# Mutations in a minibinder against a Lactobacillus SRPBCC family protein

The target is an SRPBCC family protein from an unclassified Lactobacillus.

Target sequence: MEQKIFTNVRLVNQNQEQVQRFLLQPQSILKWVPEIRITEQSSDQFVIERTTEAPNKREQIKIISDNDQVTYVSTQGKIAYQVEFQLSKQSGKTLIKESLYLADQAAGKLPLKLLKPIAKHAFNLNLNNLAQVLEAQS

Starting binder sequence: DLDMEENLARIAEKYPAFRKAIRKFVKKYFGGDPDEAEKEFADAAYKLAQSVSNPDDRRFLLRVYNEAQ

Predicted starting complex, target first:
């Protein structure tokens, strides 16, 4: 059904509960993902529009929480995807494993040889921004 | 030998022209013509390979050119 495309890992100097709480708030995404706007919002869903060139100029994101995992489910863009943030405690810090998933059908239609490293890098840059924002919130 | 993802990230961080080429590739691929997008990305990698002074960077960019054809 869904295929894992890549995983990025980042150790963050912040406790897990704070990391999870931050990811669960839709407005938080504005602090770590550049060049977007939120145009619609509810408690667990929001619509973003990108201010620059992007495949998903507009997309709807639903936030799902389950134990130590937060999942962003993106629909209504040209590429539907999910991002899972798996959180675990490491010596007072939080290890974030960020994994991107595509439906097998969508994955089969994409030139993943080129798109996978491109996307992995872009998500990793934003993950580094996320870490910096979280660490600044002492 | 060379991890495509790791080297692509390193080259994109080092060369603004390569970051721009990546953005154009993604835009064109999803905006209308995937074959032309791949060809233009290959051409951009080749052009950059001719202008860089670091031989390891040039070698990687020529690999990208070959992979994107």
């Amino acid at each position: 059904m869904e295929q894992k495309i890549f995983t990025n890992v980042r150790l963050v100097n912040q406790n897990q509960e704070q990391v999870q709480r931050f990811l669960l708030q839709p407005q938080s995404i504005l602090k770590w993902v550049p060049e977007i706007r939120i145009t619609e919002q509810s408690s667990d869903q929001f619509v973003i529009e990108r201010t620059t060139e992007a495949p998903n100029k507009r997309e709807q994101i639903k936030i799902i929480s389950d134990n130590d995992q937060v999942t962003y489910v993106s629909t209504q863009g040209k590429i539907a995807y999910q991002v899972e943030f798996q959180l675990s405690k490491q010596s007072g810090k939080t290890l974030i494993k960020e994994s991107l998933y595509l439906a097998d059908q969508a994955a089969g239609k994409l030139p993943l040889k080129l798109l996978k490293p491109i996307a992995k890098h872009a998500f990793n840059l934003n993950l580094n921004n996320l870490a910096q924002v979280l660490e600044a919130q002492s | 030998d060379l991890d495509m993802e790791e080297n692509l990230a390193r080259i994109a961080e080092k060369y603004p022209a390569f970051r721009k080429a990546i953005r154009k590739f993604v835009k064109k691929y999803f905006g209308g013509d995937p074959d032309e997008a791949e060809k233009e990305f290959a051409d951009a990698a080749y052009k950059l390979a001719q202008s860089v002074s670091n031989p390891d960077d040039r070698r990687f960019l020529l690999r990208v050119y070959n992979e994107a054809q």

All structures and effects described here are model predictions that have not been tested by experiment.

## L8F

The starting design serves as the first template, the best design so far against which a variant is judged. Its L8, in helix 1, packs against the target's helical residues P117 and I118. Predicted affinity following L8F turns out much higher, and this variant becomes the template.

F8 meets the same residues, and its larger ring probably covers this nonpolar patch more fully. Elsewhere, binder E5 switches its salt bridge from target K120 to K116, and binder E13 reaches target H121. Binder F25 loses contact with target L115, and binder K27 loses its salt bridge to target E53.

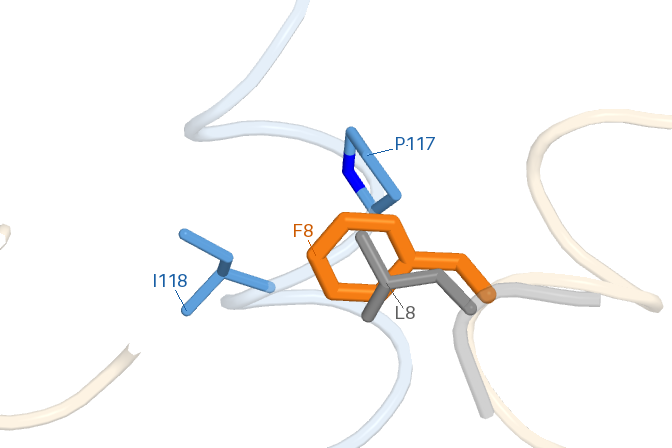
L8F beside target P117 and I118, with the old side chain in gray, the new one in orange and target residues in blue. Each close-up shows one of several predicted models, with close polar atoms joined by dashes; the description keeps to bonds found in a majority of the models.

## Y29F

Y29, in binder helix 2, rests on P111 in a target loop. Against the template, Y29F is predicted to make a much poorer binder.

F29 still rests on P111, and binder F25 regains target L115. The tyrosine hydroxyl appears to matter, but the contacts do not show why.

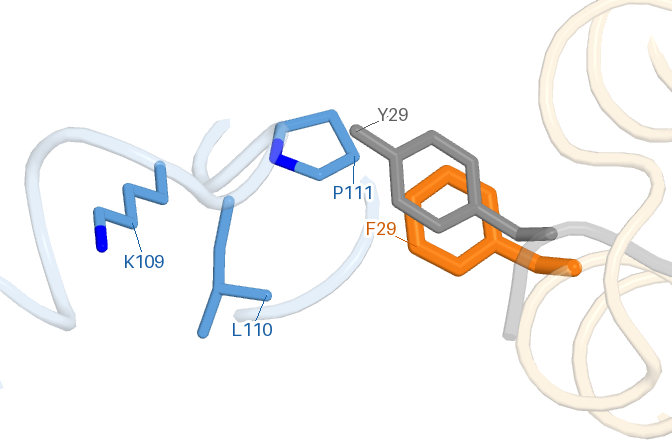
Y29F with target K109, L110 and P111.

## K27D

K27, in binder helix 2, lies against the target loop residue E53. The computed effect of K27D on binding is neutral, so the template keeps lysine.

D27 only grazes E53. The template already lacks the salt bridge here, which may explain why reversing the charge costs so little.

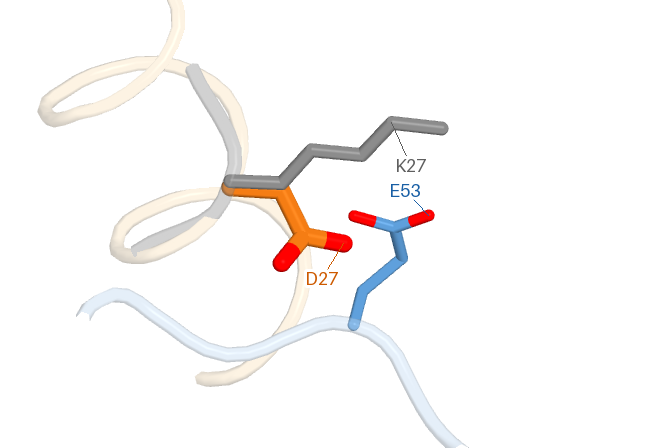
K27D next to target E53.

## E5L

E5, in binder helix 1, forms a salt bridge with target K116 and packs against K120. The E5L variant is predicted to bind the target worse and is dropped.

L5 touches target K116, P117 and K120 but cannot pair with a charge. Nonpolar contact seems a poor substitute for an acid beside these lysines.

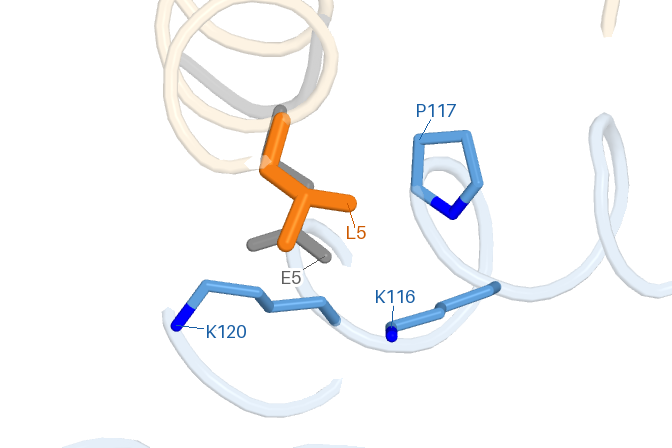
E5L with target K116, P117 and K120.

## V26A

V26, in binder helix 2, sits against P55 in a target loop. Under V26A, the modelled interface becomes much weaker, and valine stays.

The variant cannot be placed on the target with confidence, so its contacts are unknown. One possibility is that alanine is too small to support the packing against this loop.

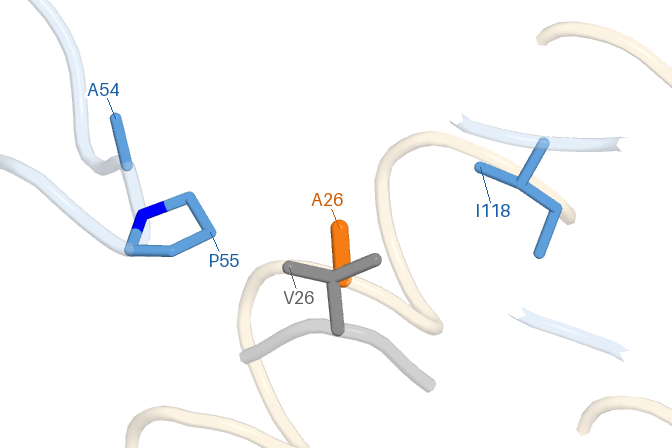
V26A with target A54, P55 and I118.

## F30L

F30, in binder helix 2, packs among target P55, I79, L110 and L115 and makes a backbone hydrogen bond to K78. The F30L variant is predicted to be a much weaker binder than the template.

L30 keeps P55 and I79 but loses L110, L115 and the hydrogen bond, while binder F25 picks up target P111. Hydrophobicity alone is apparently not enough, and the site likely needs the size and shape of phenylalanine.

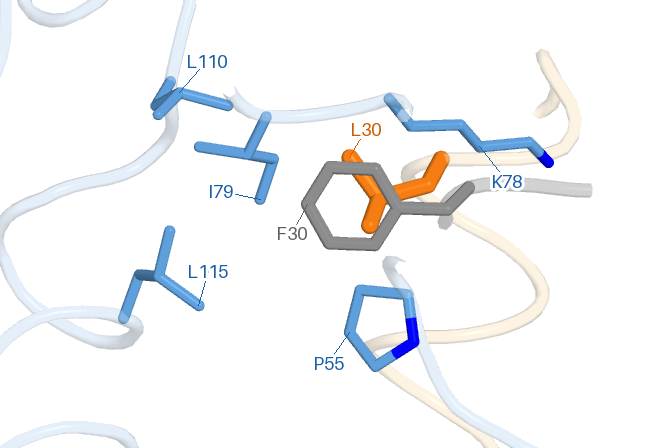
F30L with target P55, K78, I79, L110 and L115.

## E67I

E67, in binder helix 4, makes only marginal contact with target K113 in the template. Predicted affinity following E67I turns out higher, and the mutation joins L8F in the template.

I67 packs against target K113 and L114. The starting design's salt bridge to K113 has already lapsed, so isoleucine probably gives up little while adding nonpolar contact with the leucine and the lysine's hydrocarbon stem.

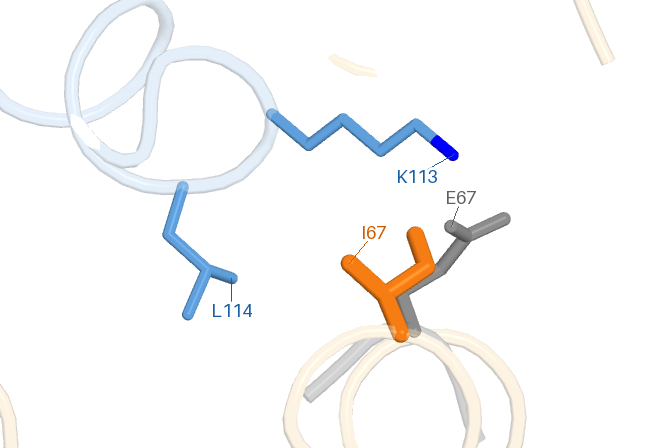
E67I beside target K113 and L114.

## K27S

Binder K27 still lies against target E53. Relative to the template, K27S is predicted to leave binding essentially unchanged, and it is not adopted.

S27 touches E53 and forms a hydrogen bond with it, while binder E5 loses contact with target P117. The new bond may bring little because both groups could equally bond to water.

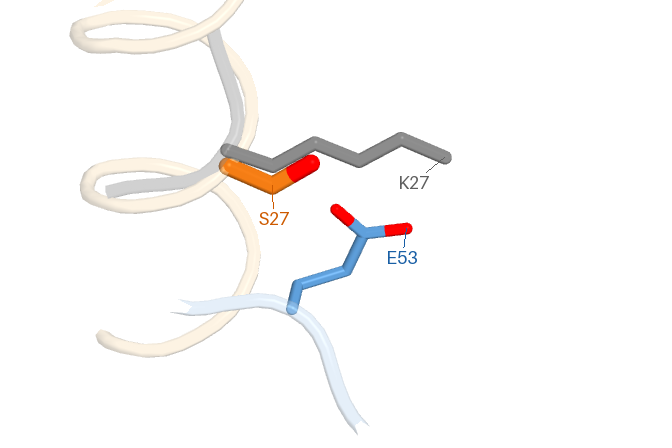
K27S next to target E53.

## R58K

R58, in binder helix 4, has no consistent contact with the target. The predicted effect of R58K is neutral, and arginine remains.

K58 likewise finds no lasting partner. A swap that preserves charge away from the interface would be expected to matter little.

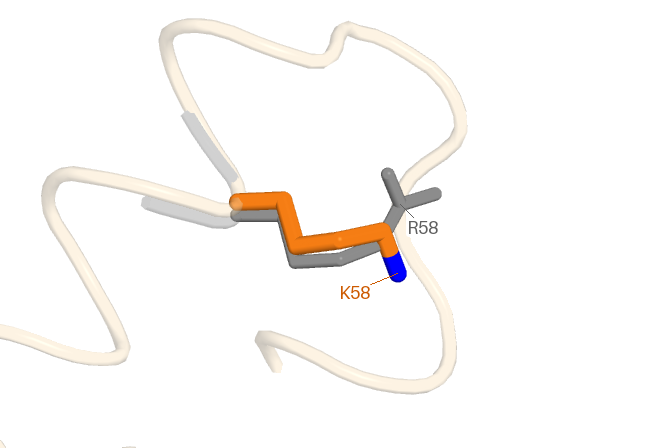
R58K, with no target residue near enough to be drawn.

## A12S

A12, in binder helix 1, just brushes the target's helical residue H121. The A12S variant is predicted to bind about as well as the template and is not kept.

S12 is equally peripheral, and its hydroxyl appears to add no useful interaction.

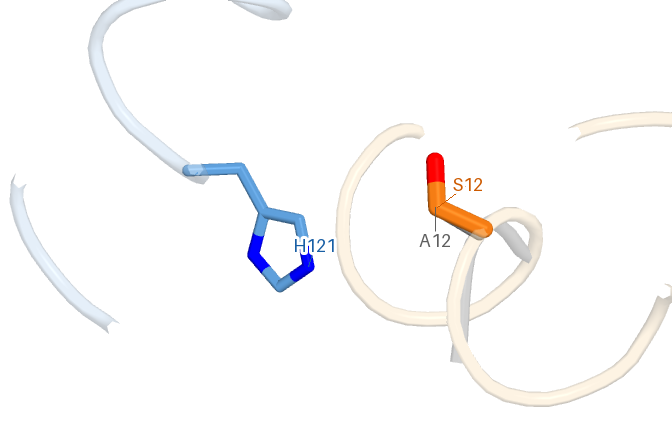
A12S near target H121.

## E38R

E38, in binder helix 3, is only loosely in contact with target P111. Under E38R, the modelled interface becomes neither stronger nor weaker, so the template stands.

R38 skims target P111 and L114. Neither offers a charged partner, which plausibly makes the sign of the charge unimportant.

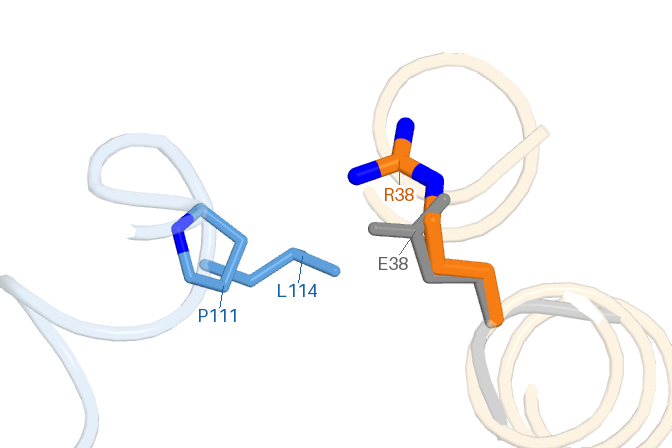
E38R near target P111 and L114.

## E5D

In the current template, binder E5 forms a salt bridge with target K116 and packs against P117 and K120. The E5D variant is a stronger predicted binder and becomes the template, alongside L8F and E67I.

D5 gives up P117 but forms salt bridges with both K116 and K120, still packing against the latter. The shorter side chain seems to hold its carboxylate where the lysines can share it.

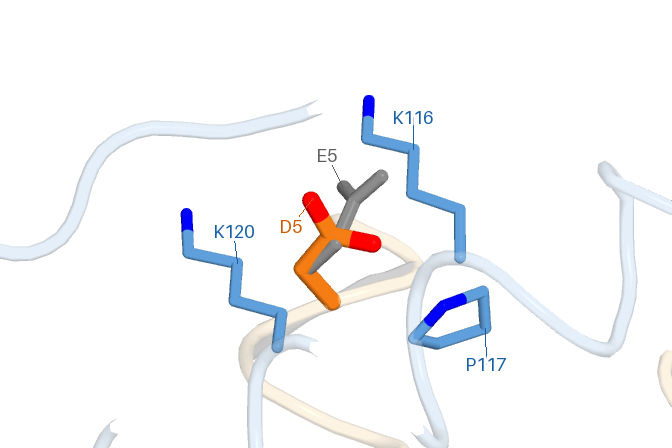
E5D with target K116, P117 and K120.

## A9L

A9, in binder helix 1, packs against target H121. Computed affinity following A9L turns out much lower, and alanine is retained.

L9 still meets H121, but binder E13 no longer does. Binder D5 also loses its salt bridge to target K120, and binder V26 loses contact with target A54. Leucine may be too bulky for this close approach, disturbing how the binder sits.

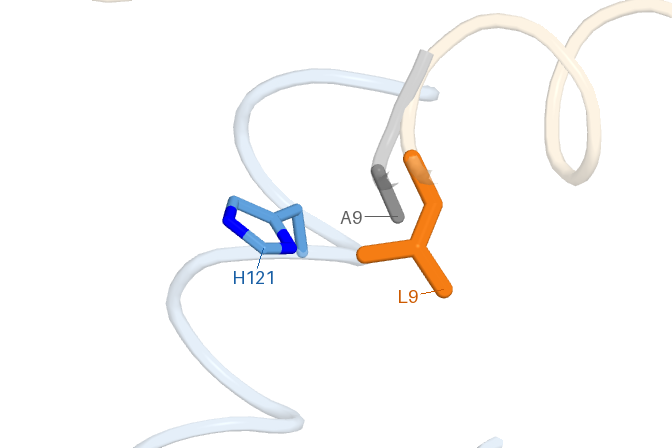
A9L against target H121.

## D5S

Binder D5 pairs with both K116 and K120 on the target helix. Against the template, D5S is predicted to give a poorer binder and is set aside.

S5 touches K120 but forms no salt bridge. This suggests that a short polar side chain is insufficient without the negative charge.

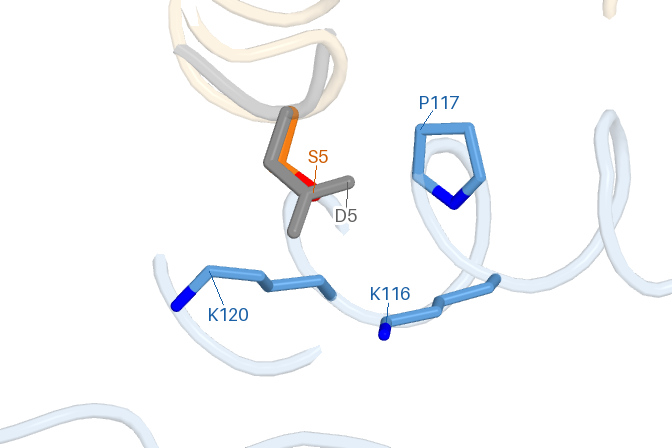
D5S with target K116, P117 and K120.

## D5M

D5M replaces the same binder aspartate, the partner of target K116 and K120, with a long, flexible, nonpolar residue. The predicted effect on binding is a reduction, so D5 stays.

M5 lies along target K116, P117 and K120, and binder V26 loses target A54. As with leucine, broader packing apparently fails to make up for the missing charge pairing.

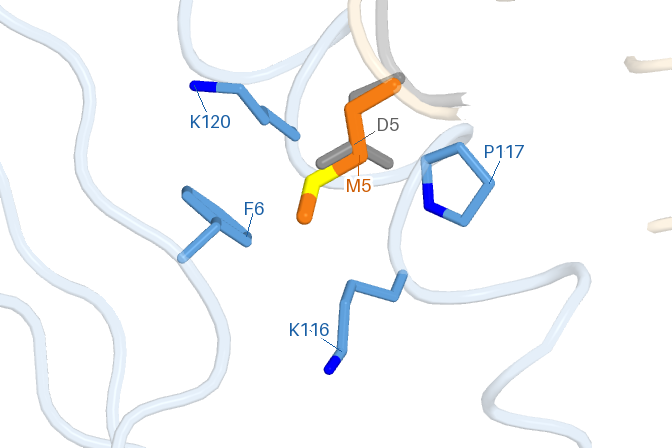
D5M with target F6, K116, P117 and K120.

## E38L

Binder E38 remains at the fringe of the interface, close to target P111. The E38L variant binds about as well in the predictions and is not carried forward.

L38 makes only glancing contact with target L114. The position is probably too far out for a hydrophobic side chain to bury much surface.

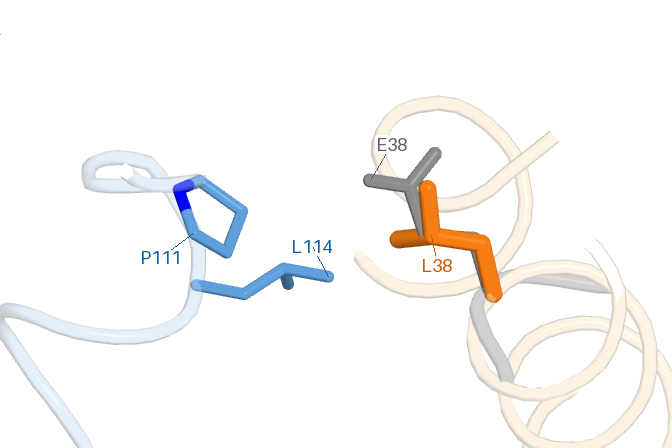
E38L near target P111 and L114.

## F41E

F41, in binder helix 3, packs against target L114. Under F41E, the interface is predicted to become neither stronger nor weaker, and the template keeps phenylalanine.

E41 scarcely reaches L114, and binder I67 loses that contact too. Binder F8 gains target H121, and binder V26 trades target A54 for I118. These shifts may offset the losses, or the ring may simply contribute little to binding.

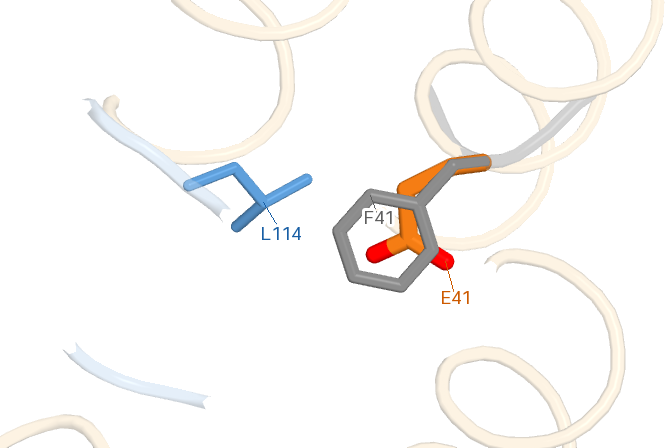
F41E beside target L114.

## F30Y

F30Y adds a hydroxyl to the binder ring that sits among target P55, I79, L110 and L115. This variant is a much weaker predicted binder than the template and is discarded.

Y30 retains P55, I79 and the backbone hydrogen bond to target K78, but loses L110 and L115. The hydroxyl likely fits poorly in this nonpolar pocket and keeps the ring from the leucines.

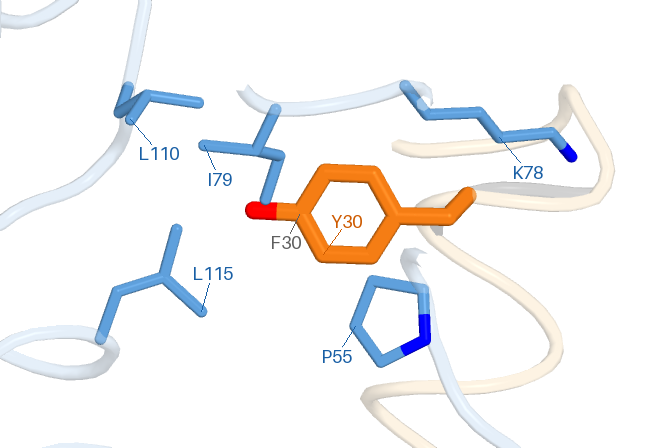
F30Y with target P55, K78, I79, L110 and L115.

## F30R

F30R puts a positive charge in place of the same binder ring, which contacts target P55, I79, L110 and L115. Predicted affinity turns out much lower, and F30 is retained.

R30 leaves I79, L110 and L115, lies against target A54, P55 and K57, and forms a hydrogen bond with the A54 backbone. The backbone bond to K78 persists, but the binder shifts on the target. Binder F25 and Y29 gain target L115, and F8 gains H121, while binder A9 and E13 lose H121 and D5 loses its salt bridge to K116. The charged group presumably avoids the nonpolar pocket and leaves it poorly filled.

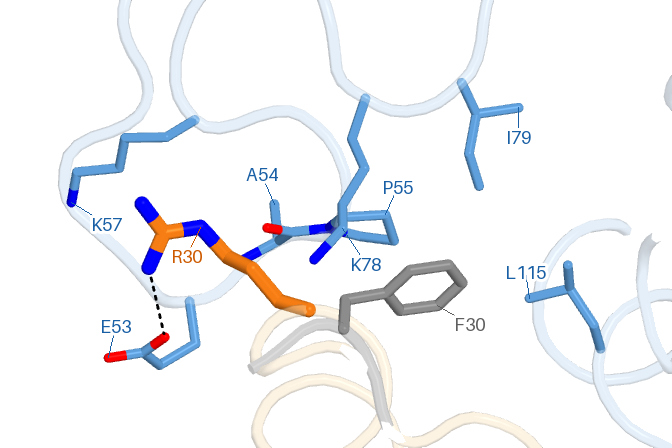
F30R with target E53, A54, P55, K57, K78, I79 and L115.

## The final design

The best design carries E5D, L8F and E67I. It is predicted to bind far better than the starting design, and its interface is modelled with confidence.

Final binder sequence: DLDMDENFARIAEKYPAFRKAIRKFVKKYFGGDPDEAEKEFADAAYKLAQSVSNPDDRRFLLRVYNIAQ

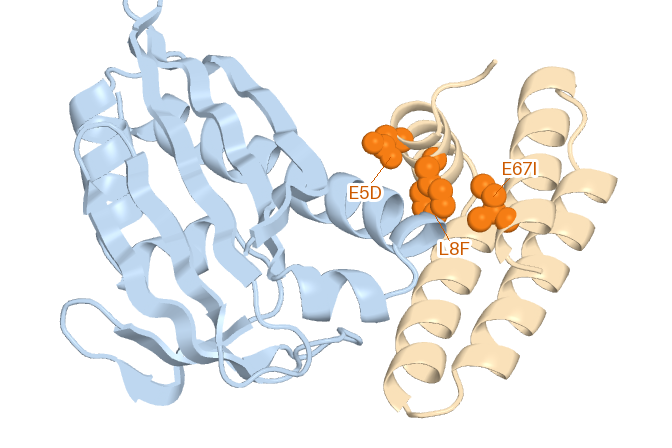
The final complex, with the target in pale blue, the binder in pale orange and side chains that differ from the start as orange spheres.

## What the target wants from a binder

The predictions favor closely fitted nonpolar packing on the target's helical stretch from K113 to H121 and its neighboring loops. Binder position 30 needs phenylalanine among target P55, I79, L110 and L115, where leucine, tyrosine and arginine all fare much worse. Phenylalanine is also favored at binder position 8, over target P117 and I118, as are valine at 26, against A54 and P55, and tyrosine at 29, on P111. Isoleucine at binder position 67 adds packing on target K113 and L114. Binder I22 and F25 also contact the target helix but are never varied.

The one charge that clearly helps predicted binding is an acid at binder position 5, preferably aspartate, pairing with target K116 and K120. Binder positions 12, 27, 38, 41 and 58 tolerate the substitutions tried without a predicted gain. The predictions argue against neutralizing position 5, adding bulk at 9 opposite target H121, shrinking 26, removing the hydroxyl at 29 or replacing the phenylalanine at 30.